Interviewer: How does a nanobody grip a site made largely of loops, where aromatic rings and prolines alternate with backbone groups that need hydrogen-bond partners? That is the problem posed by this 3-hydroxyacyl-[acyl-carrier-protein] dehydratase from Actinomycetes.

The target sequence is: MNDLSVRAVRAAVNVLVDTDPTAETPGSRTSLHITADEPCFEGHYPGFPILPGVCVIESVHRSALATHPERATVEHRLAAIETARFLQPVYPDDVITVDMSWQRRDGAWRCRAVVGNPRGESARVRLRYEPAESTP

The starting nanobody is: QVKLEESGGGLVQAGRSLRLSCAASEHLDDFELMGWFRQAPGKERESVAVIAVNFDITSYADSVKGRFTISRDNAKKTLYLQMNSLKPEDTAVYYCAAKDLLTLNDWSWGQGTQVTVSS

Here is the predicted structure of the unmutated complex.
């Protein structure tokens, strides 16, 4: 399992509300403390530290994998970033929350995520996950 | 690939103004950051003014605060640098640069435009 150590965002994912996979509309919530020493701040925004949009998406992706409704039964891969909208910046030392709702459709899981901080909504991201199966 | 083309440079007397333009090949909202950088002979390239496009948040080098203004016109796909109260120390090649929204470190650069400020 080589997930968290190879990505641009090192912040630990704290699961606040884990997914109940038996619910009709499963939901989950995480938080991440985005410290000023994240690698993505260095050299990217000289004198202007704002978390890059790709790092916000990475934070959602890691949260989604940590709370994926079927994570205990089969490994899943990110098949698509369906939408991403950035509404407010995320700054060094922000604690962000990721509120996720899950929908199973056509053999895939879709995750609608709202990223927040104390000042408001930072982003909205929709991700699609599919089983990571070997195929001939 | 993204293309950026600067214009508006030239020779100008100290105390006067100049406006640089940067025409982009793509809609400006496709970028996370855009900015102006400059490099004087024998010196390292330095940031002059940067805008976080999604948020309209700007940052300026201390040496140009109050004199230079970064702005944009989305309809024309153009980034501007208004340079007022120019000083001989502002003499440099000025570069437009843009960073893609979905990359960490993939900057695109223009060819540069010379600004020379005579005393």
């Amino acid at each position: 399992m080589n997930d968290l150590s190879v990505r641009a965002v090192r912040a630990a994912v704290n699961v606040l509300v884990d997914t109940d996979p038996t619910a009709e509309t499963p939901g989950s919530r995480t938080s991440l403390h985005i410290t000023a020493d994240e690698p993505c701040f260095e050299g990217h925004y000289p004198g202007f530290p704002i978390l890059p949009g790709v790092c916000v998406i990475e934070s959602v992706h890691r949260s989604a994998l940590a709370t994926h409704p079927e994570r205990a039964t089969v490994e899943h891969r990110l098949a698509a970033i369906e939408t991403a909208r950035f509404l407010q910046p995320v700054y060094p030392d922000d604690v962000i929350t990721v509120d996720m709702s899950w929908q199973r459709r056509d053999g895939a899981w879709r995750c609608r995520a709202v990223v927040g901080n104390p000042r408001g909504e930072s982003a909205r991201v929709r991700l699609r996950y599919e089983p990571a199966e070997s195929t001939p | 690939q993204v293309k950026l083309e600067e214009s508006g440079g030239g020779l100008v007397q100290a105390g006067r103004s100049l406006r640089l333009s940067c025409a982009a090949s793509e809609h400006l909202d496709d970028f996370e950051l855009m900015g102006w950088f400059r490099q004087a002979p024998g010196k390292e390239r330095e940031s002059v003014a940067v805008i976080a496009v999604n948020f309209d948040i700007t940052s300026y080098a201390d040496s140009v605060k109050g004199r230079f203004t970064i702005s944009r016109d989305n309809a024309k796909k153009t980034l501007y640098l208004q340079m007022n109260s120019l000083k001989p120390e502002d003499t440099a090649v000025y570069y437009c640069a843009a960073k893609d929204l979905l990359t960490l470190n993939d900057w695109s650069w223009g060819q540069g435009t010379q600004v020379t400020v005579s005393s």

Designer: Every structure and outcome here reflects a computer model's picture of the interface, and none is a laboratory measurement. Numbering runs sequentially along each chain, without an antibody scheme. At the start, the binder's CDR1 meets target Y45, P52 and G53, CDR2 covers target F48, I50 and F86 through P89, and CDR3 reaches target A8, P52, V54 and F86.

Interviewer: Taking that as the running best, what does L33D do in CDR1?

Designer: Predicted affinity falls sharply. Binder L33 rests against target Y45, whereas the aspartate mutant has no reliable bound arrangement. A charge probably pays heavily for losing water beside that ring.

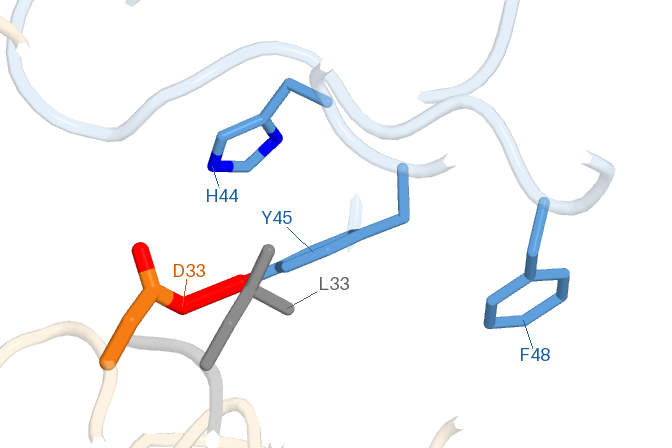
L33D beside target H44, Y45 and F48, with the old side chain gray, the new one orange and target residues blue. Each close-up shows one of several predicted models, with close polar atoms joined by dashes; a bond that most other predictions lack is treated as absent in the text.

Interviewer: What about T103S in CDR3?

Designer: The predicted effect is neutral. Threonine and serine both merely graze target V54, so the methyl group seems dispensable. Binder I57 gains target P89 while binder F55 loses target I50. The running best keeps threonine.

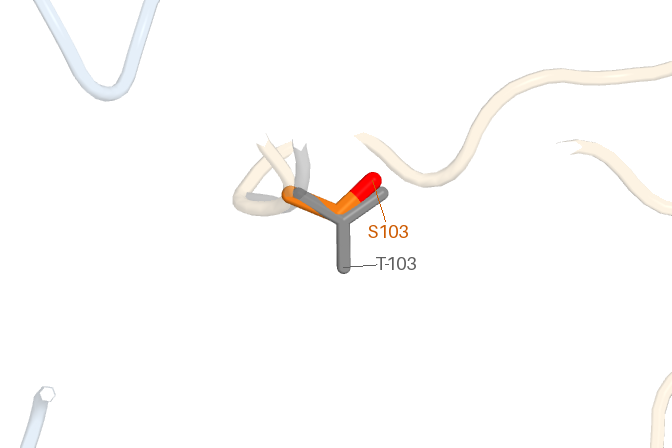
T103S, with no target residue near enough to draw.

Interviewer: And adding a hydroxyl in CDR2, with F55Y?

Designer: Predicted affinity is about the same, so the substitution is not kept. Either ring lies against target I50, F86, L87, Q88 and P89. Binder N54 picks up target F86 and binder I57 picks up target P89, without evident benefit.

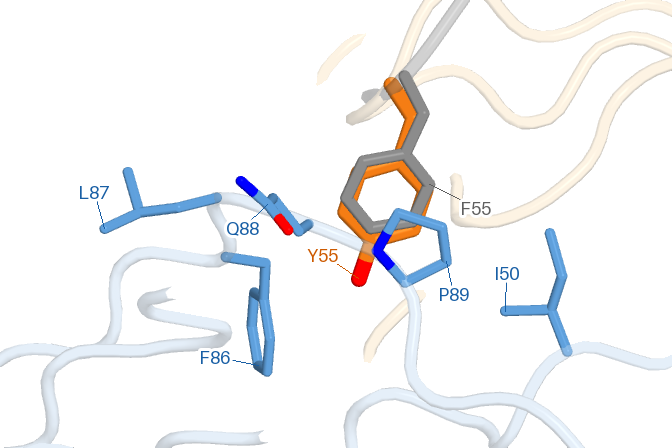
F55Y among target I50, F86, L87, Q88 and P89.

Interviewer: How does S59T, also in CDR2, fare?

Designer: It ties with the running best in silico, and serine stays. Both small hydroxyl side chains touch target F48, and the extra methyl finds no new partner.

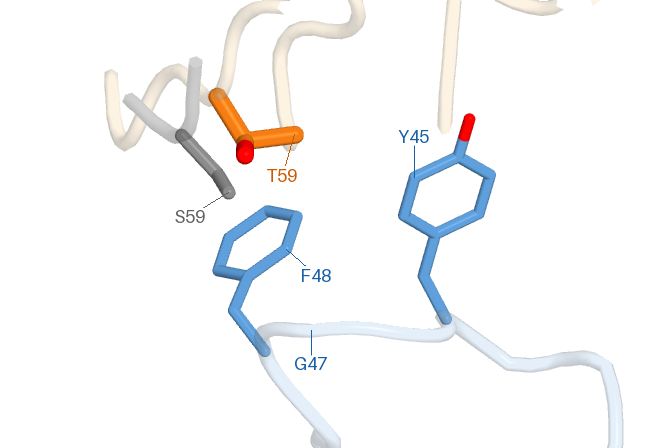
S59T near target Y45, G47 and F48.

Interviewer: What happens with E32I in CDR1?

Designer: It is computed to be strongly unfavorable. Binder E32 sits against target P52 and hydrogen-bonds to the backbone of target G53, while the mutant cannot be placed with confidence. Isoleucine's side chain cannot accept that bond, which may explain the loss.

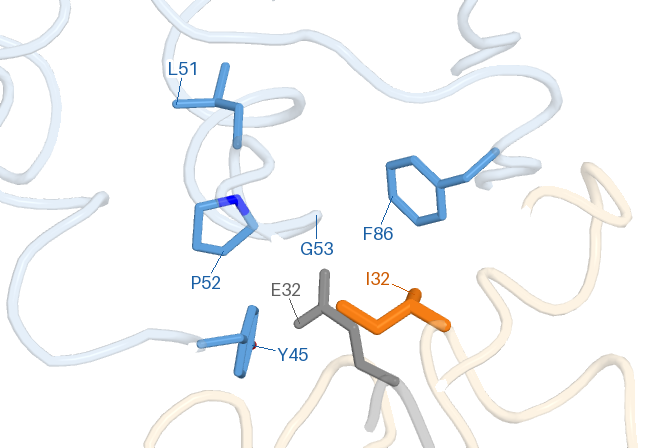
E32I with target Y45, L51, P52, G53 and F86.

Interviewer: And F55G in CDR2?

Designer: Predicted affinity is far lower. Glycine removes the ring that spans target I50 and F86 through P89, and no dependable binding mode emerges. Lost nonpolar surface is a likely cause, perhaps compounded by a more flexible loop.

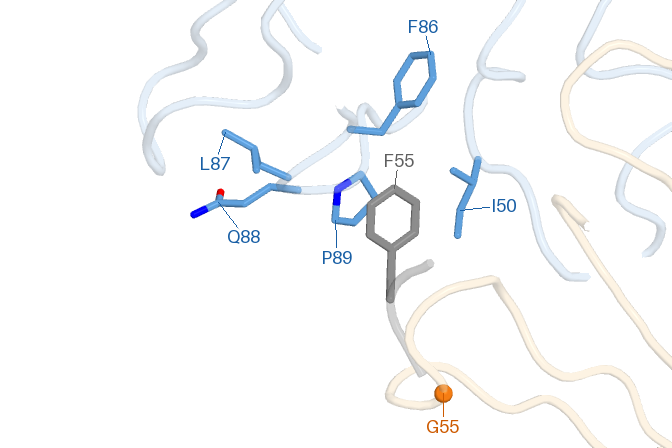
F55G laid onto the earlier design's pose, beside target I50, F86, L87, Q88 and P89.

Interviewer: Back in CDR1, what does L33W give?

Designer: This mutant underperforms in silico. Tryptophan retains leucine's contact with target Y45 and adds target F48 and I50, but binder L104 loses target P52. The bulky ring may disturb how the neighboring loop sits, so touching more of the target need not help.

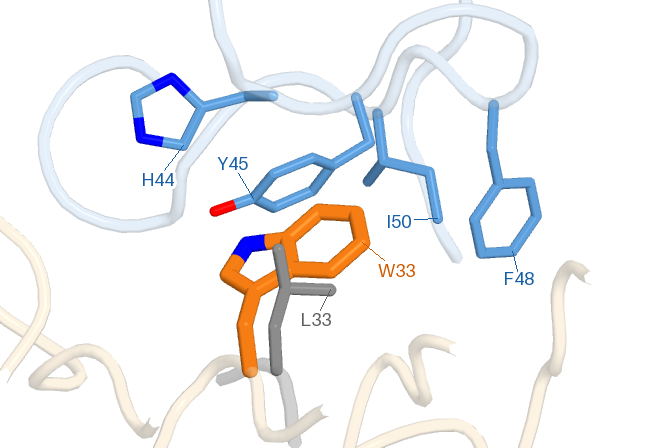
L33W alongside target H44, Y45, F48 and I50.

Interviewer: What about N105L in CDR3?

Designer: The predicted effect is negative. Binder N105 has no consistent partner at this stage, leucine only brushes target H44, and binder F55 loses target I50. The substitution seems to add greasy surface without burying it.

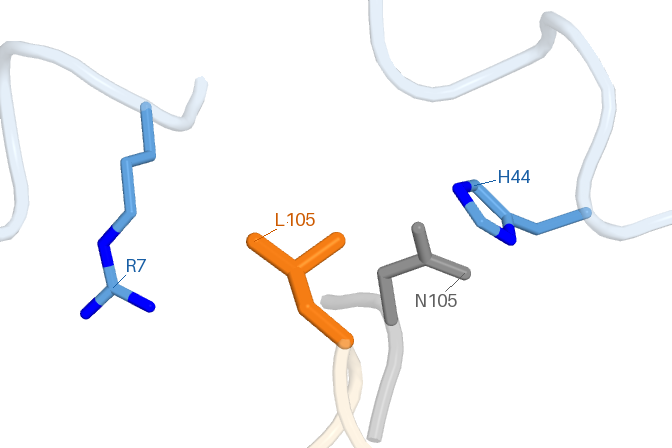
N105L near target R7 and H44.

Interviewer: And L101H in the same loop?

Designer: Predicted affinity rises, and this mutant becomes the running best. Histidine keeps leucine's contact with target F86, and its backbone now hydrogen-bonds to the backbone of target V54, although binder A52 loses target F48. Since the new bond joins main chains, histidine presumably helps indirectly, by settling the loop in a suitable position.

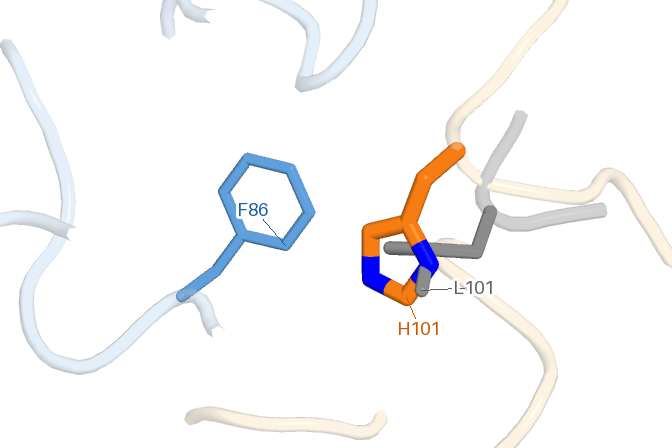
L101H next to target F86.

Interviewer: With H101 carried forward, what does K99Y do in CDR3?

Designer: It underperforms badly in silico. Binder K99 only skims target H44, yet with tyrosine there the complex has no trustworthy geometry. That faint contact does not explain so large a loss.

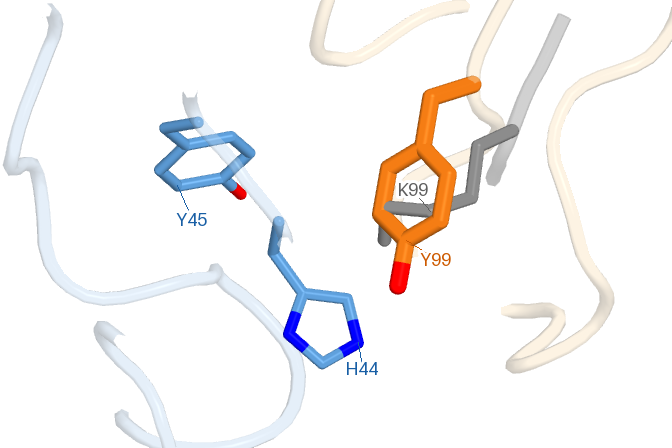
K99Y beside target H44 and Y45.

Interviewer: How about F55L in CDR2?

Designer: Predicted affinity falls steeply. Phenylalanine covers target I50 and F86 through P89, but the leucine mutant finds no convincing placement. Together with the glycine result, this suggests that the patch needs a broad, flat ring, and that hydrophobicity alone is insufficient.

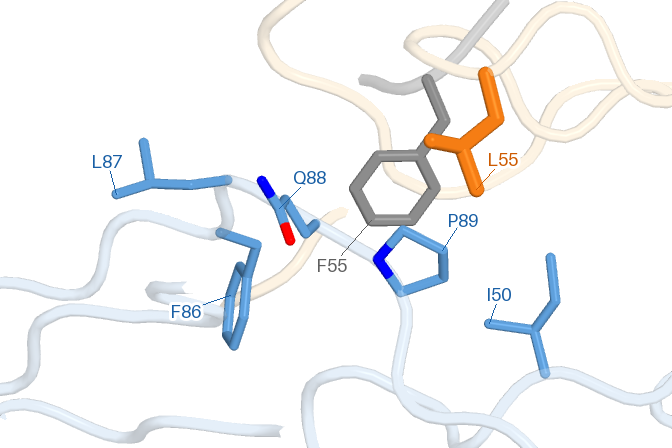
F55L with target I50, F86, L87, Q88 and P89.

Interviewer: What comes of T103F in CDR3?

Designer: It is computed to be unfavorable. Threonine's light touch on target V54 disappears, and phenylalanine finds no lasting partner, though binder K99 now leans on target H44. Given that serine is tolerated, this position appears to suit something small and polar.

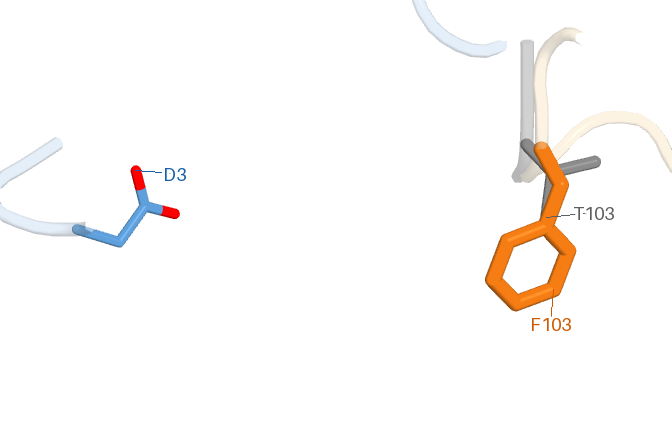
T103F near target D3.

Interviewer: And its neighbor, with L102R?

Designer: Predicted affinity is lower. Leucine lightly touches target V54, I57 and I81, while arginine grazes only V54. Elsewhere, binder E32 switches a hydrogen bond from target H44 to Y45, and binder S47 and A52 gain target P46 and F48, respectively. A charge facing that aliphatic cluster plausibly outweighs those additions.

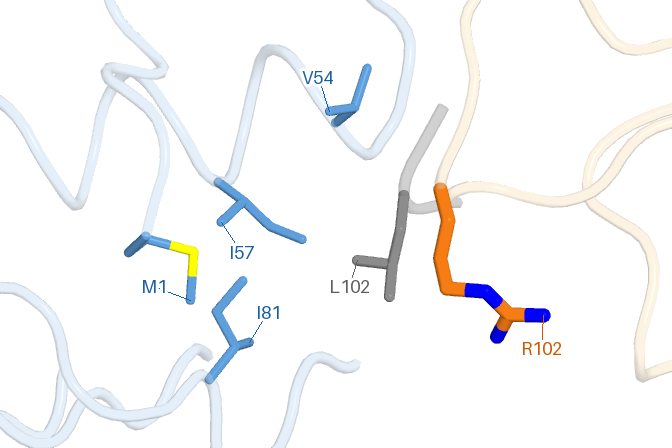
L102R with target M1, V54, I57 and I81.

Interviewer: What does F55Y do now that the binder carries H101?

Designer: It outperforms the running best in silico and is kept. Tyrosine covers the same target residues as phenylalanine, I50 and F86 through P89, and binder V50 regains a contact with target F48. The contacts do not clearly explain the gain. Still, the same substitution is neutral alongside binder L101, so its value seems to depend on the surrounding sequence.

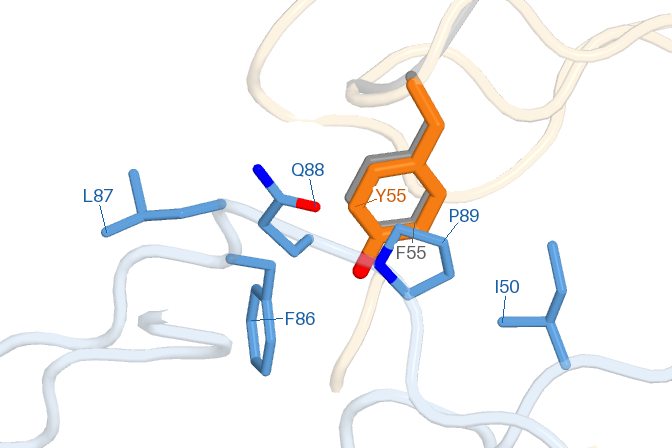
F55Y against target I50, F86, L87, Q88 and P89.

Interviewer: On top of H101 and Y55, what about L33I in CDR1?

Designer: The predicted effect is positive, giving a new running best. Leucine at this stage touches target H44, Y45 and F48, and isoleucine keeps Y45 and F48. Binder E32 shifts both packing and a hydrogen bond from target H44 to Y45, and binder A52 recovers target F48. Set beside aspartate and tryptophan, this points to a medium-sized aliphatic side chain, whose branching may tune the fit.

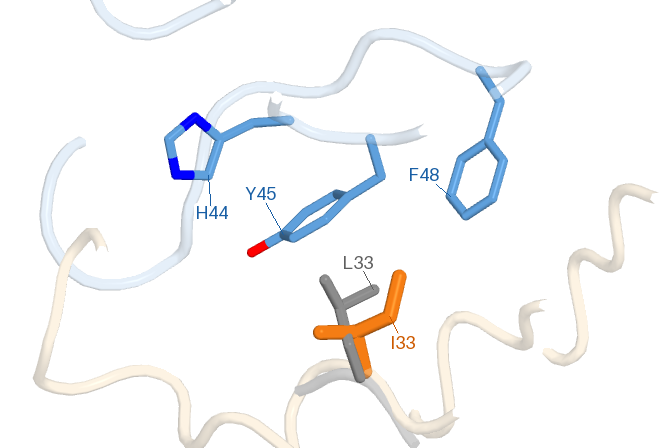
L33I beside target H44, Y45 and F48.

Interviewer: How does K99R in CDR3 compare?

Designer: Predicted affinity is much lower. Binder K99 now both lies against target Y45 and hydrogen-bonds to it, and arginine keeps only the bond. Binder E32 loses its bond and packing with that tyrosine, and binder W107 loses contact too. Positive charge alone seems insufficient: arginine, like tyrosine earlier, may be too broad for a space that suits slender lysine.

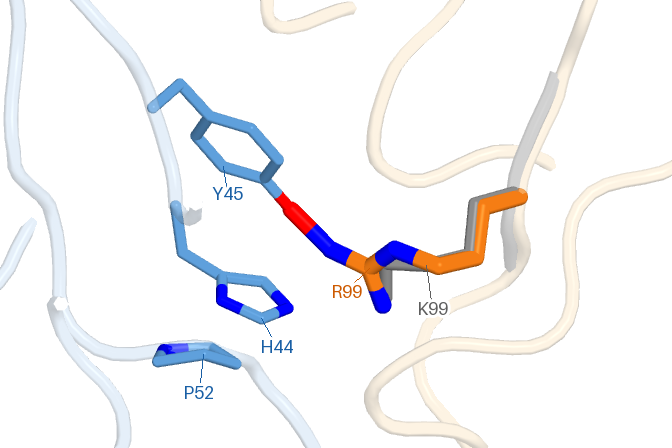
K99R near target H44, Y45 and P52.

Interviewer: And V50I in the binder's CDR2?

Designer: Predicted affinity is essentially unchanged. Isoleucine preserves valine's contact with target F48 and also reaches target P46. There appears to be room for the extra carbon but little reward, so valine stays.

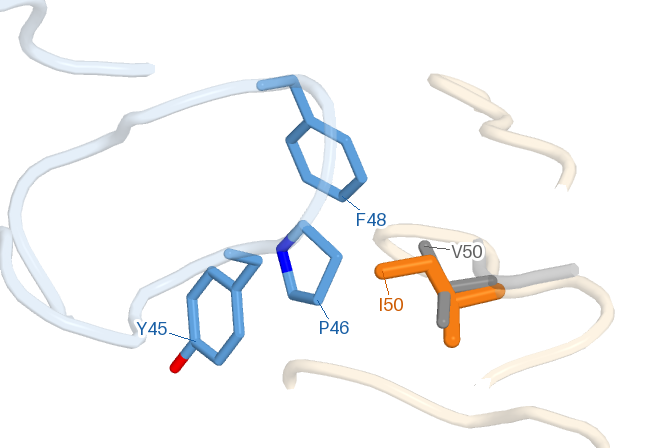
V50I with target Y45, P46 and F48.

Interviewer: Which design is best overall?

Designer: The one carrying L33I, F55Y and L101H. Its predicted affinity is far higher than the starting design's, and its interface is modelled with confidence.

Its sequence is: QVKLEESGGGLVQAGRSLRLSCAASEHLDDFEIMGWFRQAPGKERESVAVIAVNYDITSYADSVKGRFTISRDNAKKTLYLQMNSLKPEDTAVYYCAAKDHLTLNDWSWGQGTQVTVSS

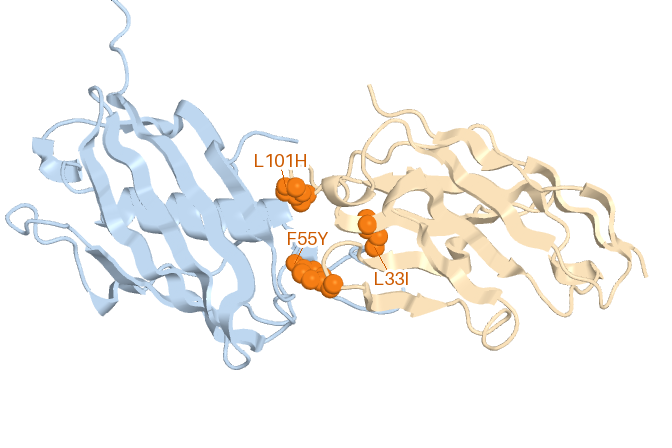
The whole final complex, with the target pale blue, the binder pale orange and the side chains that differ from the start as orange spheres.

Interviewer: So what does this target want from a binder?

Designer: The predictions favor a close fit around its aromatic residues. For target Y45, they favor binder E32, which also bonds to the backbone of target G53, along with isoleucine at 33 and lysine at 99. Binder W107 completes that cluster. Target F48 is met by binder I33, V50, A52, I57 and S59, with slightly larger side chains tolerated at 50 and 59.

The target patch of I50 and F86 through P89 calls for an aromatic ring at binder 55, preferably tyrosine once histidine occupies 101. That histidine rests on target F86 and pairs its backbone with that of target V54. Binder L104 and N105 hydrogen-bond to target H44 in the final model, and the predictions favor leaving binder 102 aliphatic and 103 small and polar.

On the binder, they argue against aspartate or tryptophan at 33, losing the ring at 55, broader side chains at 99, arginine at 102, a large ring at 103, and greasy replacements for E32 or N105.